# Side-chain edits in a minibinder against N-acetylneuraminate cytidylyltransferase

The target was bacterial N-acetylneuraminate cytidylyltransferase.

Target sequence: MIVVVPARGGSKRIPHKNIAALAGRPLLARTLDQARDAGLLANVVVSTDAEPIAAVARDCGARVIMRPADLASDTASTEAALLHVLDVLADEGRHDEWIMTLPPTSPFREASTIRAFADAVHDLPAEVDCLMSVTETRGDYWRRLPDGSFRRLFPDAPRRQQDREPLFEENSAIYVTRVAALRDSGIILGRGVEGRPIGWREALDINTPDDLALAEALLASGRRPVED

Starting minibinder: MATFRELRRQFERAEEIEDSKEQAETLRDILRGLFEIVGIADSFDSLMSKLERETASGDLDESFRRLAARQLSIAERMFRHFGRYFR

A model of the two together, with the target as the first chain:
Amino acid sequence: MIVVVPARGGSKRIPHKNIAALAGRPLLARTLDQARDAGLLANVVVSTDAEPIAAVARDCGARVIMRPADLASDTASTEAALLHVLDVLADEGRHDEWIMTLPPTSPFREASTIRAFADAVHDLPAEVDCLMSVTETRGDYWRRLPDGSFRRLFPDAPRRQQDREPLFEENSAIYVTRVAALRDSGIILGRGVEGRPIGWREALDINTPDDLALAEALLASGRRPVED
Amino acid sequence: MATFRELRRQFERAEEIEDSKEQAETLRDILRGLFEIVGIADSFDSLMSKLERETASGDLDESFRRLAARQLSIAERMFRHFGRYFR
């Protein structure tokens, strides 16, 4: 299995987001710590266009593959970076069956969760191309129609929250994808997807300075049991 | 103690408060409740002090407006990220 940490240099809302400090440690370094603690650091490639990011990755003991400028633009997809890494590795004679994606913006993944996703590939059905992390919800969702009126997305669902089927939201914390399916579809999800819920701390992603401030607060406090 | 749902309703009313000082004071109380429910109350005072320092200016009304904006953003993110896990 190859583990790719996509970390382009450009960012709109947090300057140099992938190396922004969270409690004094770069976000990228925190993701590399998670991979190390999961026993996967030797499998990691950091994909970046930026030398400051590459320097952080190397200091953590991770391999860097520098991506071409056209794969680091604001319009470049994560999939393009993953495929570039796979092409470089294939040119070296390396052909992994699975690729794991760990974005640096999810600083609270547990190493045991990463390990469990990596191990799950041995038991996935043949029709599953991607195992992704999800957030469970029992929300009652509505679609706004073009005329401005609202329609329940699931009109037969019960009105009581506890009576509804769980729904799941993609949270982008972890993907494990068949390399063949990524190459065939060009999409990290492939054509057959399985979801696995992760904890509420693990699901937090950082996109804005206020996300970072909230993440600082979470890190400074010990986790407490939820009482209801 | 207010539930997550009760704090959400208070937040919705607080979004409509026109006076920036009143809004910031109300949002501070809502955020305190949210931090208690999530189990991170120990970090509440430190975060509020940080926001107050970062939004301070020579114009007191502008300072409260900027503070309330940060408090709104953080509360919205707490409801978005944690509302699926807490009642």

All structures and effects on binding were computed rather than measured, and rest on how a structure prediction model judged the interface.

## The third helix and the target's 217–224 segment

Trial 1 made the edit I40->R in the binder's third helix, where isoleucine lay against target L218 and S221. The calculation disfavored it, so the starting design remained the baseline. Arginine touched the same residues, but a charged side chain probably suited the greasy surface of L218 less well.

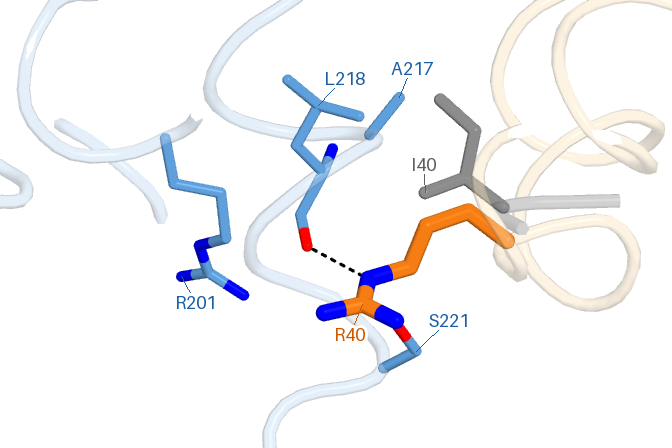
I40->R near target A217, L218 and S221, with the old side chain gray, the new one orange and target residues blue. Dashes in these pictures mark polar contacts in a single prediction; the text counts only contacts that most of the models share.

Trial 2 combined D42->F with R77->I. Binder D42 had formed a salt bridge with target R224, while R77, in the fourth helix, had bridged to target D211, hydrogen-bonded to T208 and touched D210. The pair was inferior by the score. F42 rested on target A220 and S221, and I77 on D210, D211 and L214. These nonpolar contacts apparently did not repay the lost charge pairing, though neither edit could be blamed individually.

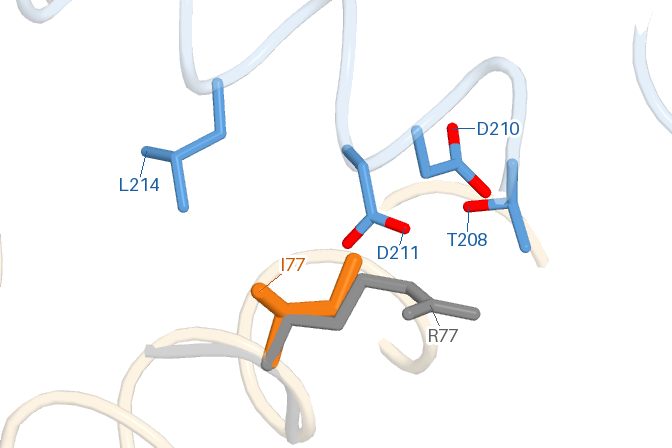
R77->I beside target T208, D210, D211 and L214.

## The fourth helix and the loop before the third

In trial 3, H81->F replaced a fourth-helix histidine that leaned on target L204. The variant underperformed in silico. Phenylalanine kept that contact, but binder R77 slipped from target T208 and D210, and binder V38 left target W200. The larger, nonpolar ring may have shifted how the binder sat.

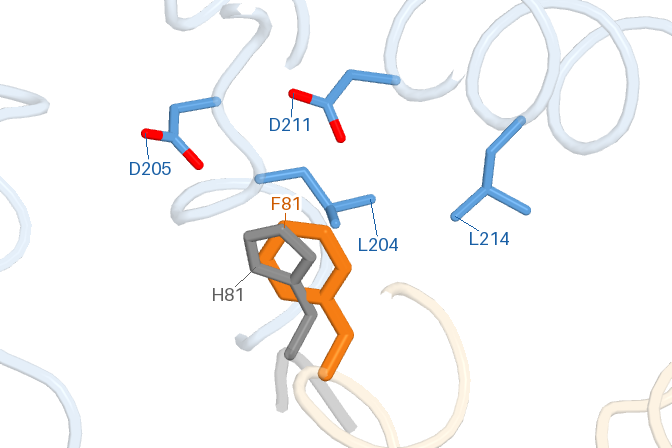
H81->F among target L204, D205, D211 and L214.

Trial 4 paired G39->I, at a loop glycine with no consistent target contact, with D42->S, at the partner of target R224. The result was far less likely to bind, by the model, which could not place the binder reliably. Glycine permits turns that branched isoleucine resists, and serine lacks a charge, so either edit might have been responsible.

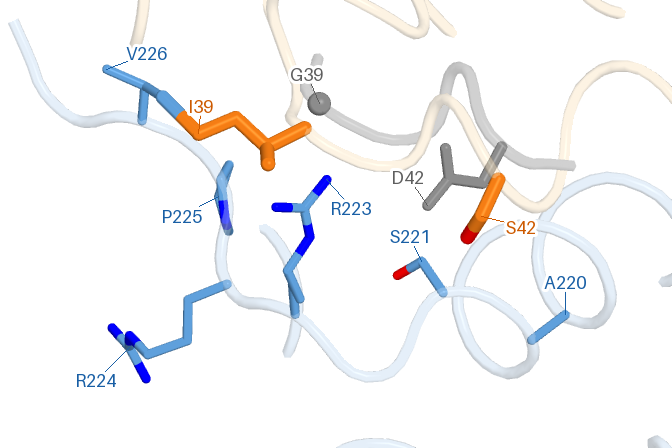
G39->I and D42->S near target A220, S221 and R223 to V226.

Trial 5 made I74->T and R84->I in the fourth helix. Binder I74 had touched target D210, and R84 had lain along target T135 and T137 while forming a salt bridge with E169. The calculation strongly disfavored the combination. T74 met target L214 instead, and I84 retained the threonines but lost E169. Binder R77 also lost its hydrogen bond to target T208, so weakened polar anchoring was a plausible cause.

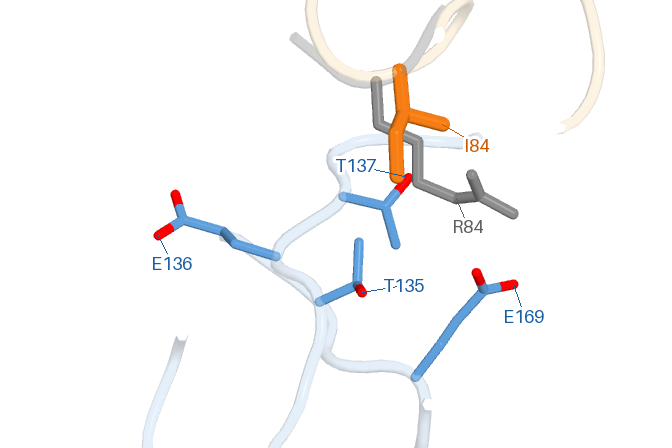
R84->I facing target T135, E136, T137 and E169.

Trial 6 enlarged aromatic side chains through F35->Y and Y85->W. Binder F35, in the second helix, had contacted target A217, and Y85, at the end of the fourth, had contacted target T135 and W200. This design was greatly inferior by the score. Its predicted position was too uncertain to read contacts from, and crowding at either site was only a possibility.

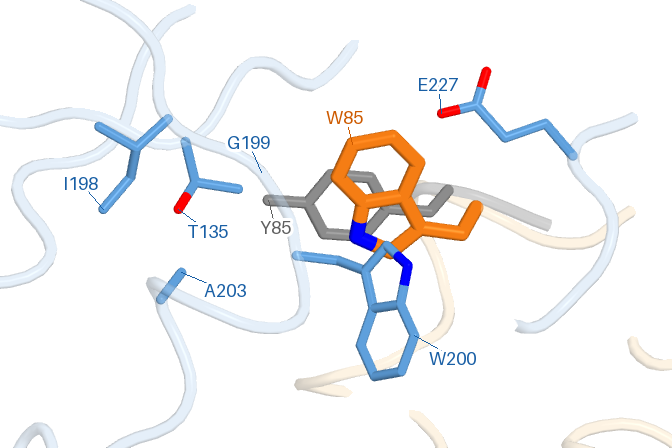
Y85->W near target T135, G199, W200 and E227.

## The acidic patch around target D211

Trial 7 made the single edit R77->K, shortening the binder side chain that engaged target T208, D210 and D211. It was expected to enhance affinity greatly, and became the baseline. Lysine kept the D211 salt bridge and added both a salt bridge and a backbone hydrogen bond with target D205. Binder H81 gained a hydrogen bond to the backbone of target W200 and a contact with A203. The compact ammonium group probably fitted between the aspartates in a way that let the helix settle.

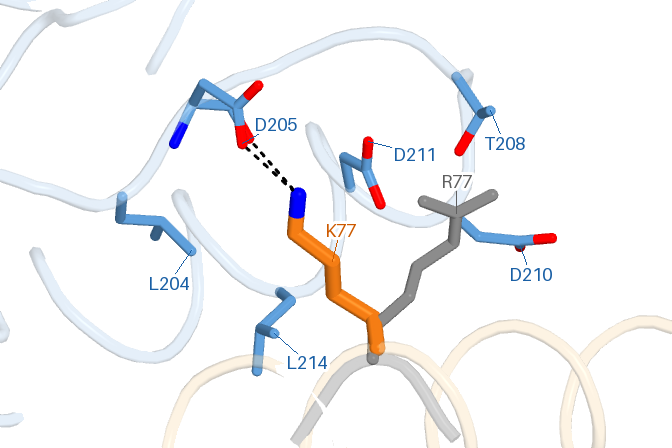
R77->K among target D205, T208, D210, D211 and L214.

## The target's 217–218 surface and W200

Trial 8 introduced S43->Y and F82->M. Binder S43 had sat against target A217 and hydrogen-bonded to its backbone, while F82 had lain against target W200 and L218. The design underperformed by a wide margin in silico, and no dependable arrangement emerged. Tyrosine may have been too large for the serine's close approach, or flexible methionine a poor substitute for a flat ring.

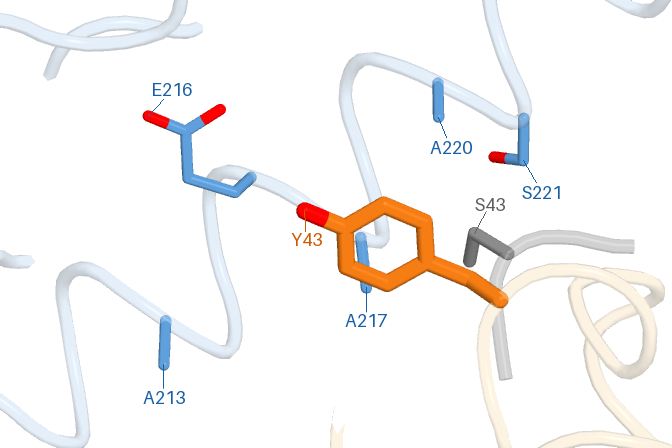
S43->Y beside target A213, E216, A217, A220 and S221.

Trial 9 moved a hydroxyl along the binder's C-terminal end with Y85->F and F86->Y. In the baseline, Y85 hydrogen-bonded to target T135 and touched G199 and W200, and F86 also touched W200. The exchange was expected to reduce affinity. F85 retained only W200, and Y86 had no lasting target contact. Either the lost hydrogen bond or the detached ring could have accounted for the decline.

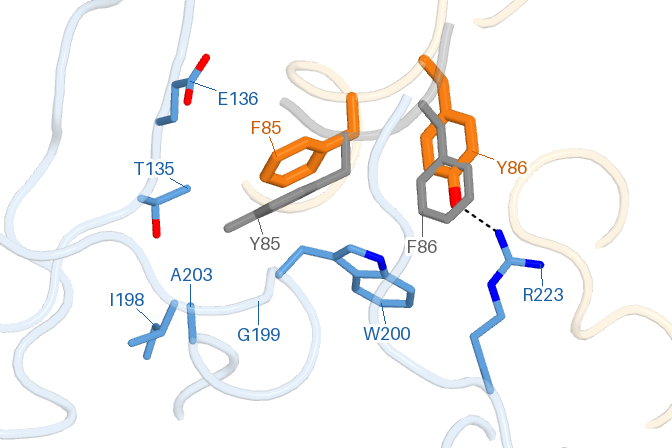
Y85->F and F86->Y near target T135, G199, W200 and R223.

Trial 10 combined F82->E with Y85->F, altering the binder ring against target W200 and L218 and the tyrosine bonded to target T135. By the model, binding became much less likely, and the complex could not be predicted with confidence. Since F85 had allowed a defined complex in trial 9, suspicion fell on placing a carboxylate against a hydrophobic surface, although that edit was not tested alone.

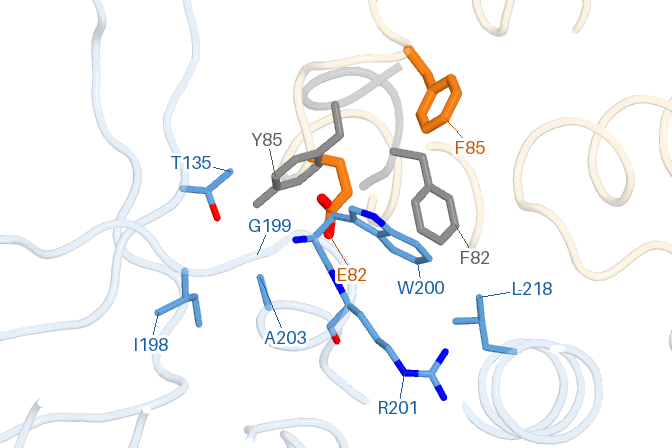
F82->E and Y85->F near target T135, W200 and L218, with the variant laid onto the earlier design's pose.

## The target helix from D211 to A220

In trial 11, K77->T replaced the binder lysine that bridged target D205 and D211. The edit was inferior by the score, and lysine stayed. Threonine hydrogen-bonded to D211 and touched target L214, but formed no salt bridge, and binder H81 lost its hold on target W200 and A203. A short, neutral side chain seemed unable to span the acidic patch.

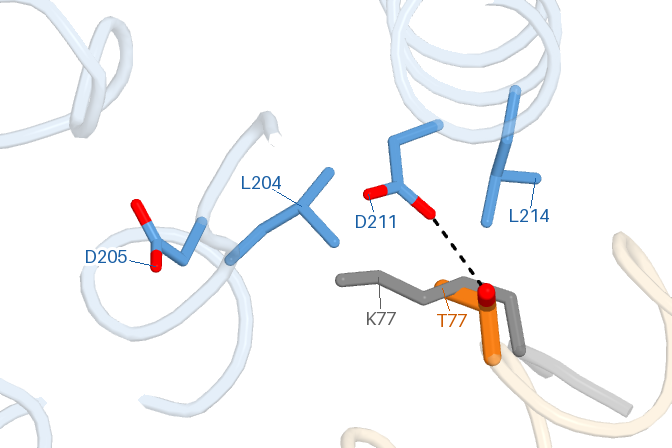
K77->T beside target L204, D205, D211 and L214.

Trial 12 made I40->M and S43->E in the third helix, where the old residues had met target L218 and S221, and target A217, respectively. The pair was expected to reduce affinity sharply. M40 touched A217 and L218, while E43 spread over A217, A220 and S221 without the backbone hydrogen bond. Binder D42 also lost a hydrogen bond to target S221. The longer side chains may have held the helices apart.

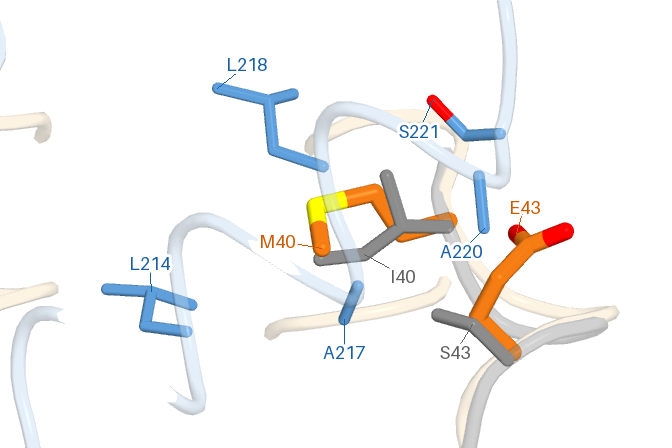
I40->M and S43->E along target L214, A217, L218, A220 and S221.

Trial 13 tested M78->F, at a fourth-helix methionine resting on target L214. The calculation heavily disfavored it. Phenylalanine still touched L214, and the modest losses elsewhere, between binder D42 and target S221 and between binder R84 and target E169, did not explain so large an effect. A rigid ring perhaps fitted where methionine could bend only at the cost of strain.

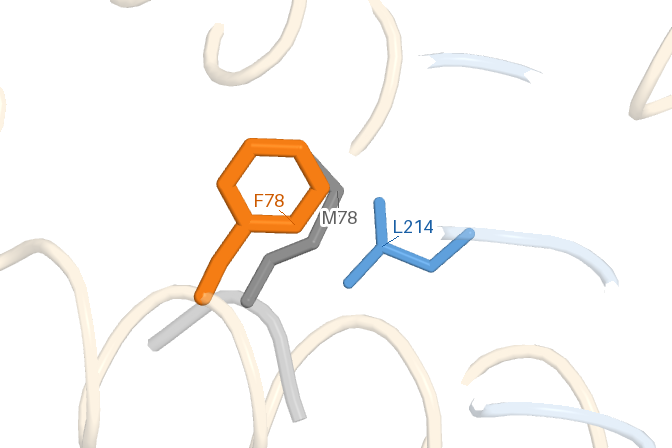
M78->F against target L214.

## The end of the fourth helix and the target's tail

Trial 14 combined F82->W with Y85->K. Binder F82 had contacted target W200 and L218, and Y85 had contacted target G199 and W200 and hydrogen-bonded to T135. The pair outperformed the baseline in silico and was carried forward. W82 lay against L218, while K85 ran past W200 to target V226, E227 and D228, hydrogen-bonding to the E227 backbone. Binder V38 gained a contact with target P225 and a main-chain hydrogen bond with V226. The binder appeared to have recruited the target's C-terminal tail, whose acidic end would suit lysine.

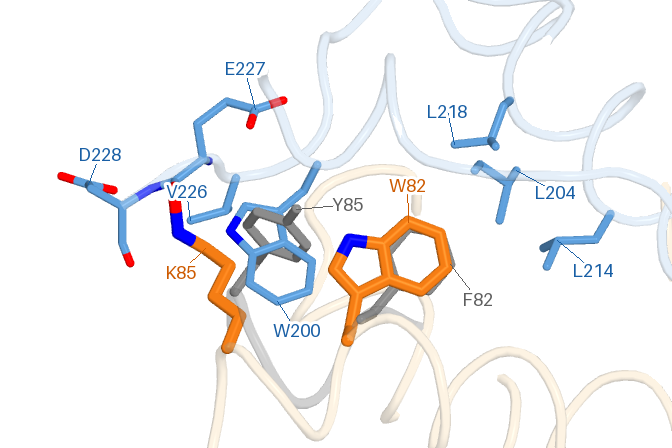
F82->W and Y85->K among target W200, L218, V226, E227 and D228.

Trial 15 made K85->Y, restoring tyrosine at the binder position that reached target W200 and the tail, while keeping W82. The variant was far inferior by the score. Tyrosine hydrogen-bonded to the backbone of target I198 and touched G199 and W200, but both it and binder V38 were parted from the tail. Lysine therefore mattered alongside W82, probably by securing that segment.

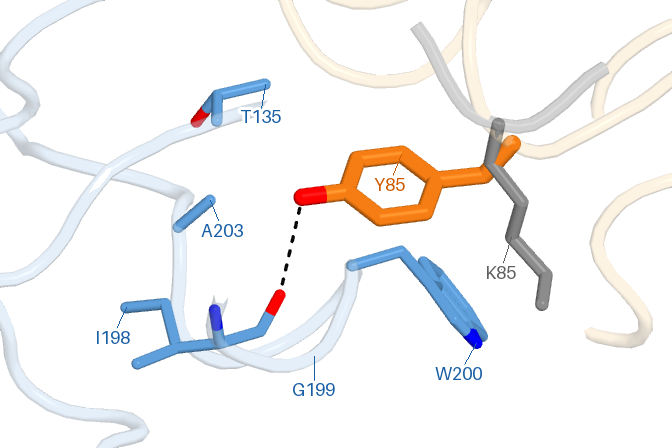
K85->Y near target T135, I198, G199 and W200, with the old binder laid onto the new pose.

Trial 16 made K77->R and H81->F. Binder K77 had bridged target D205 and D211, and H81 had hydrogen-bonded to the backbone of target W200 and touched A203 and L204. The model rated this design much less likely to bind. Arginine kept the salt bridges, so those alone did not ensure a good result. F81 touched target W200, R201, A203 and L204 but could not donate the hydrogen bond. Both residues had also been the poorer choice in single-edit comparisons, so both may have contributed.

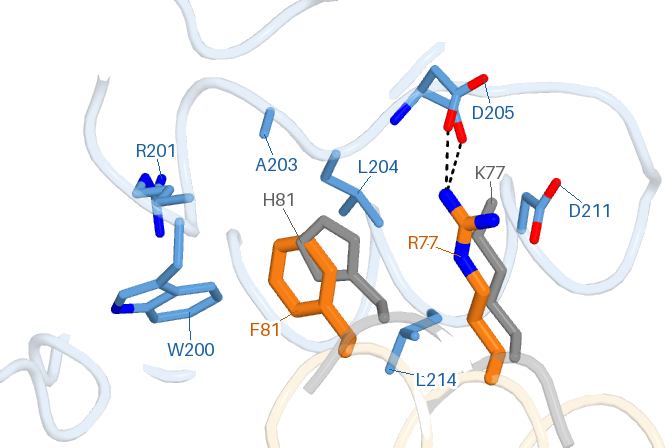
K77->R and H81->F among target W200, R201, A203, L204, D205 and D211.

Trial 17 made W82->F, shrinking the binder ring on target L218 while keeping K85. The calculation disfavored the edit, and tryptophan was retained. Phenylalanine still touched L218, but binder F35 left target L214, and binder V38 lost target P225 and V226. The larger indole probably supported the surrounding packing, including that of the tail.

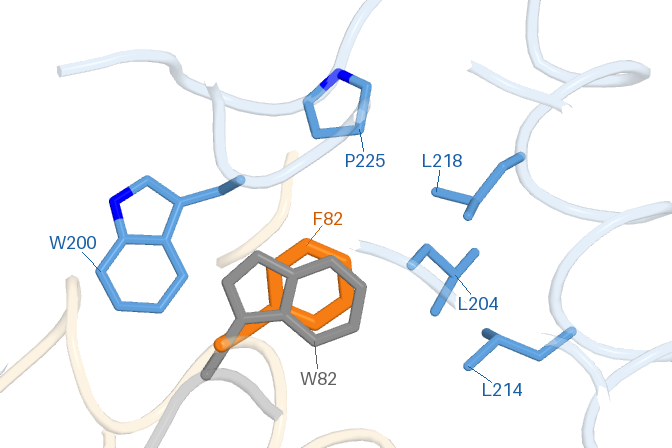
W82->F among target W200, L204, L214, L218 and P225.

## The interface as a whole

The best design was that of trial 14, which carried R77->K, F82->W and Y85->K. It was far superior to the starting design by the score, and its interface was predicted with confidence.

Final minibinder: MATFRELRRQFERAEEIEDSKEQAETLRDILRGLFEIVGIADSFDSLMSKLERETASGDLDESFRRLAARQLSIAEKMFRHWGRKFR

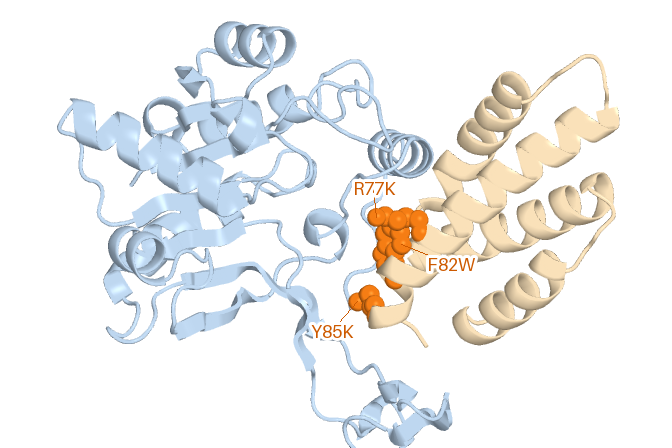
The final complex, with the target pale blue, the binder pale orange and the side chains that differ from the start as orange spheres.

The predictions favored a hydrophobic center on target L214, A217 and L218, covered by binder F35, I40, I74, M78 and W82. Position 78 preferred flexible methionine to phenylalanine, whereas position 82 preferred the bulk of tryptophan when K85 was present. Small, polar S43 and D42 hydrogen-bonded along the target's 217–222 edge.

Around that center, the predictions favored positive side chains facing the target's acidic residues: lysine at binder position 77 for D205 and D211, and lysine at 85 for the tail. Binder R70 and R84 paired with target D210 and E169, and histidine at 81 supplied a hydrogen bond to the target's W200 backbone.

The choices to avoid, by the same calculations, were arginine at binder position 40, arginine or threonine at 77, phenylalanine at 78 or 81, and tyrosine at 85 alongside W82. Larger residues at 43, an acid at 82, and replacement of G39, D42 or R84 also fared poorly, but only in combined edits, so those warnings were less certain.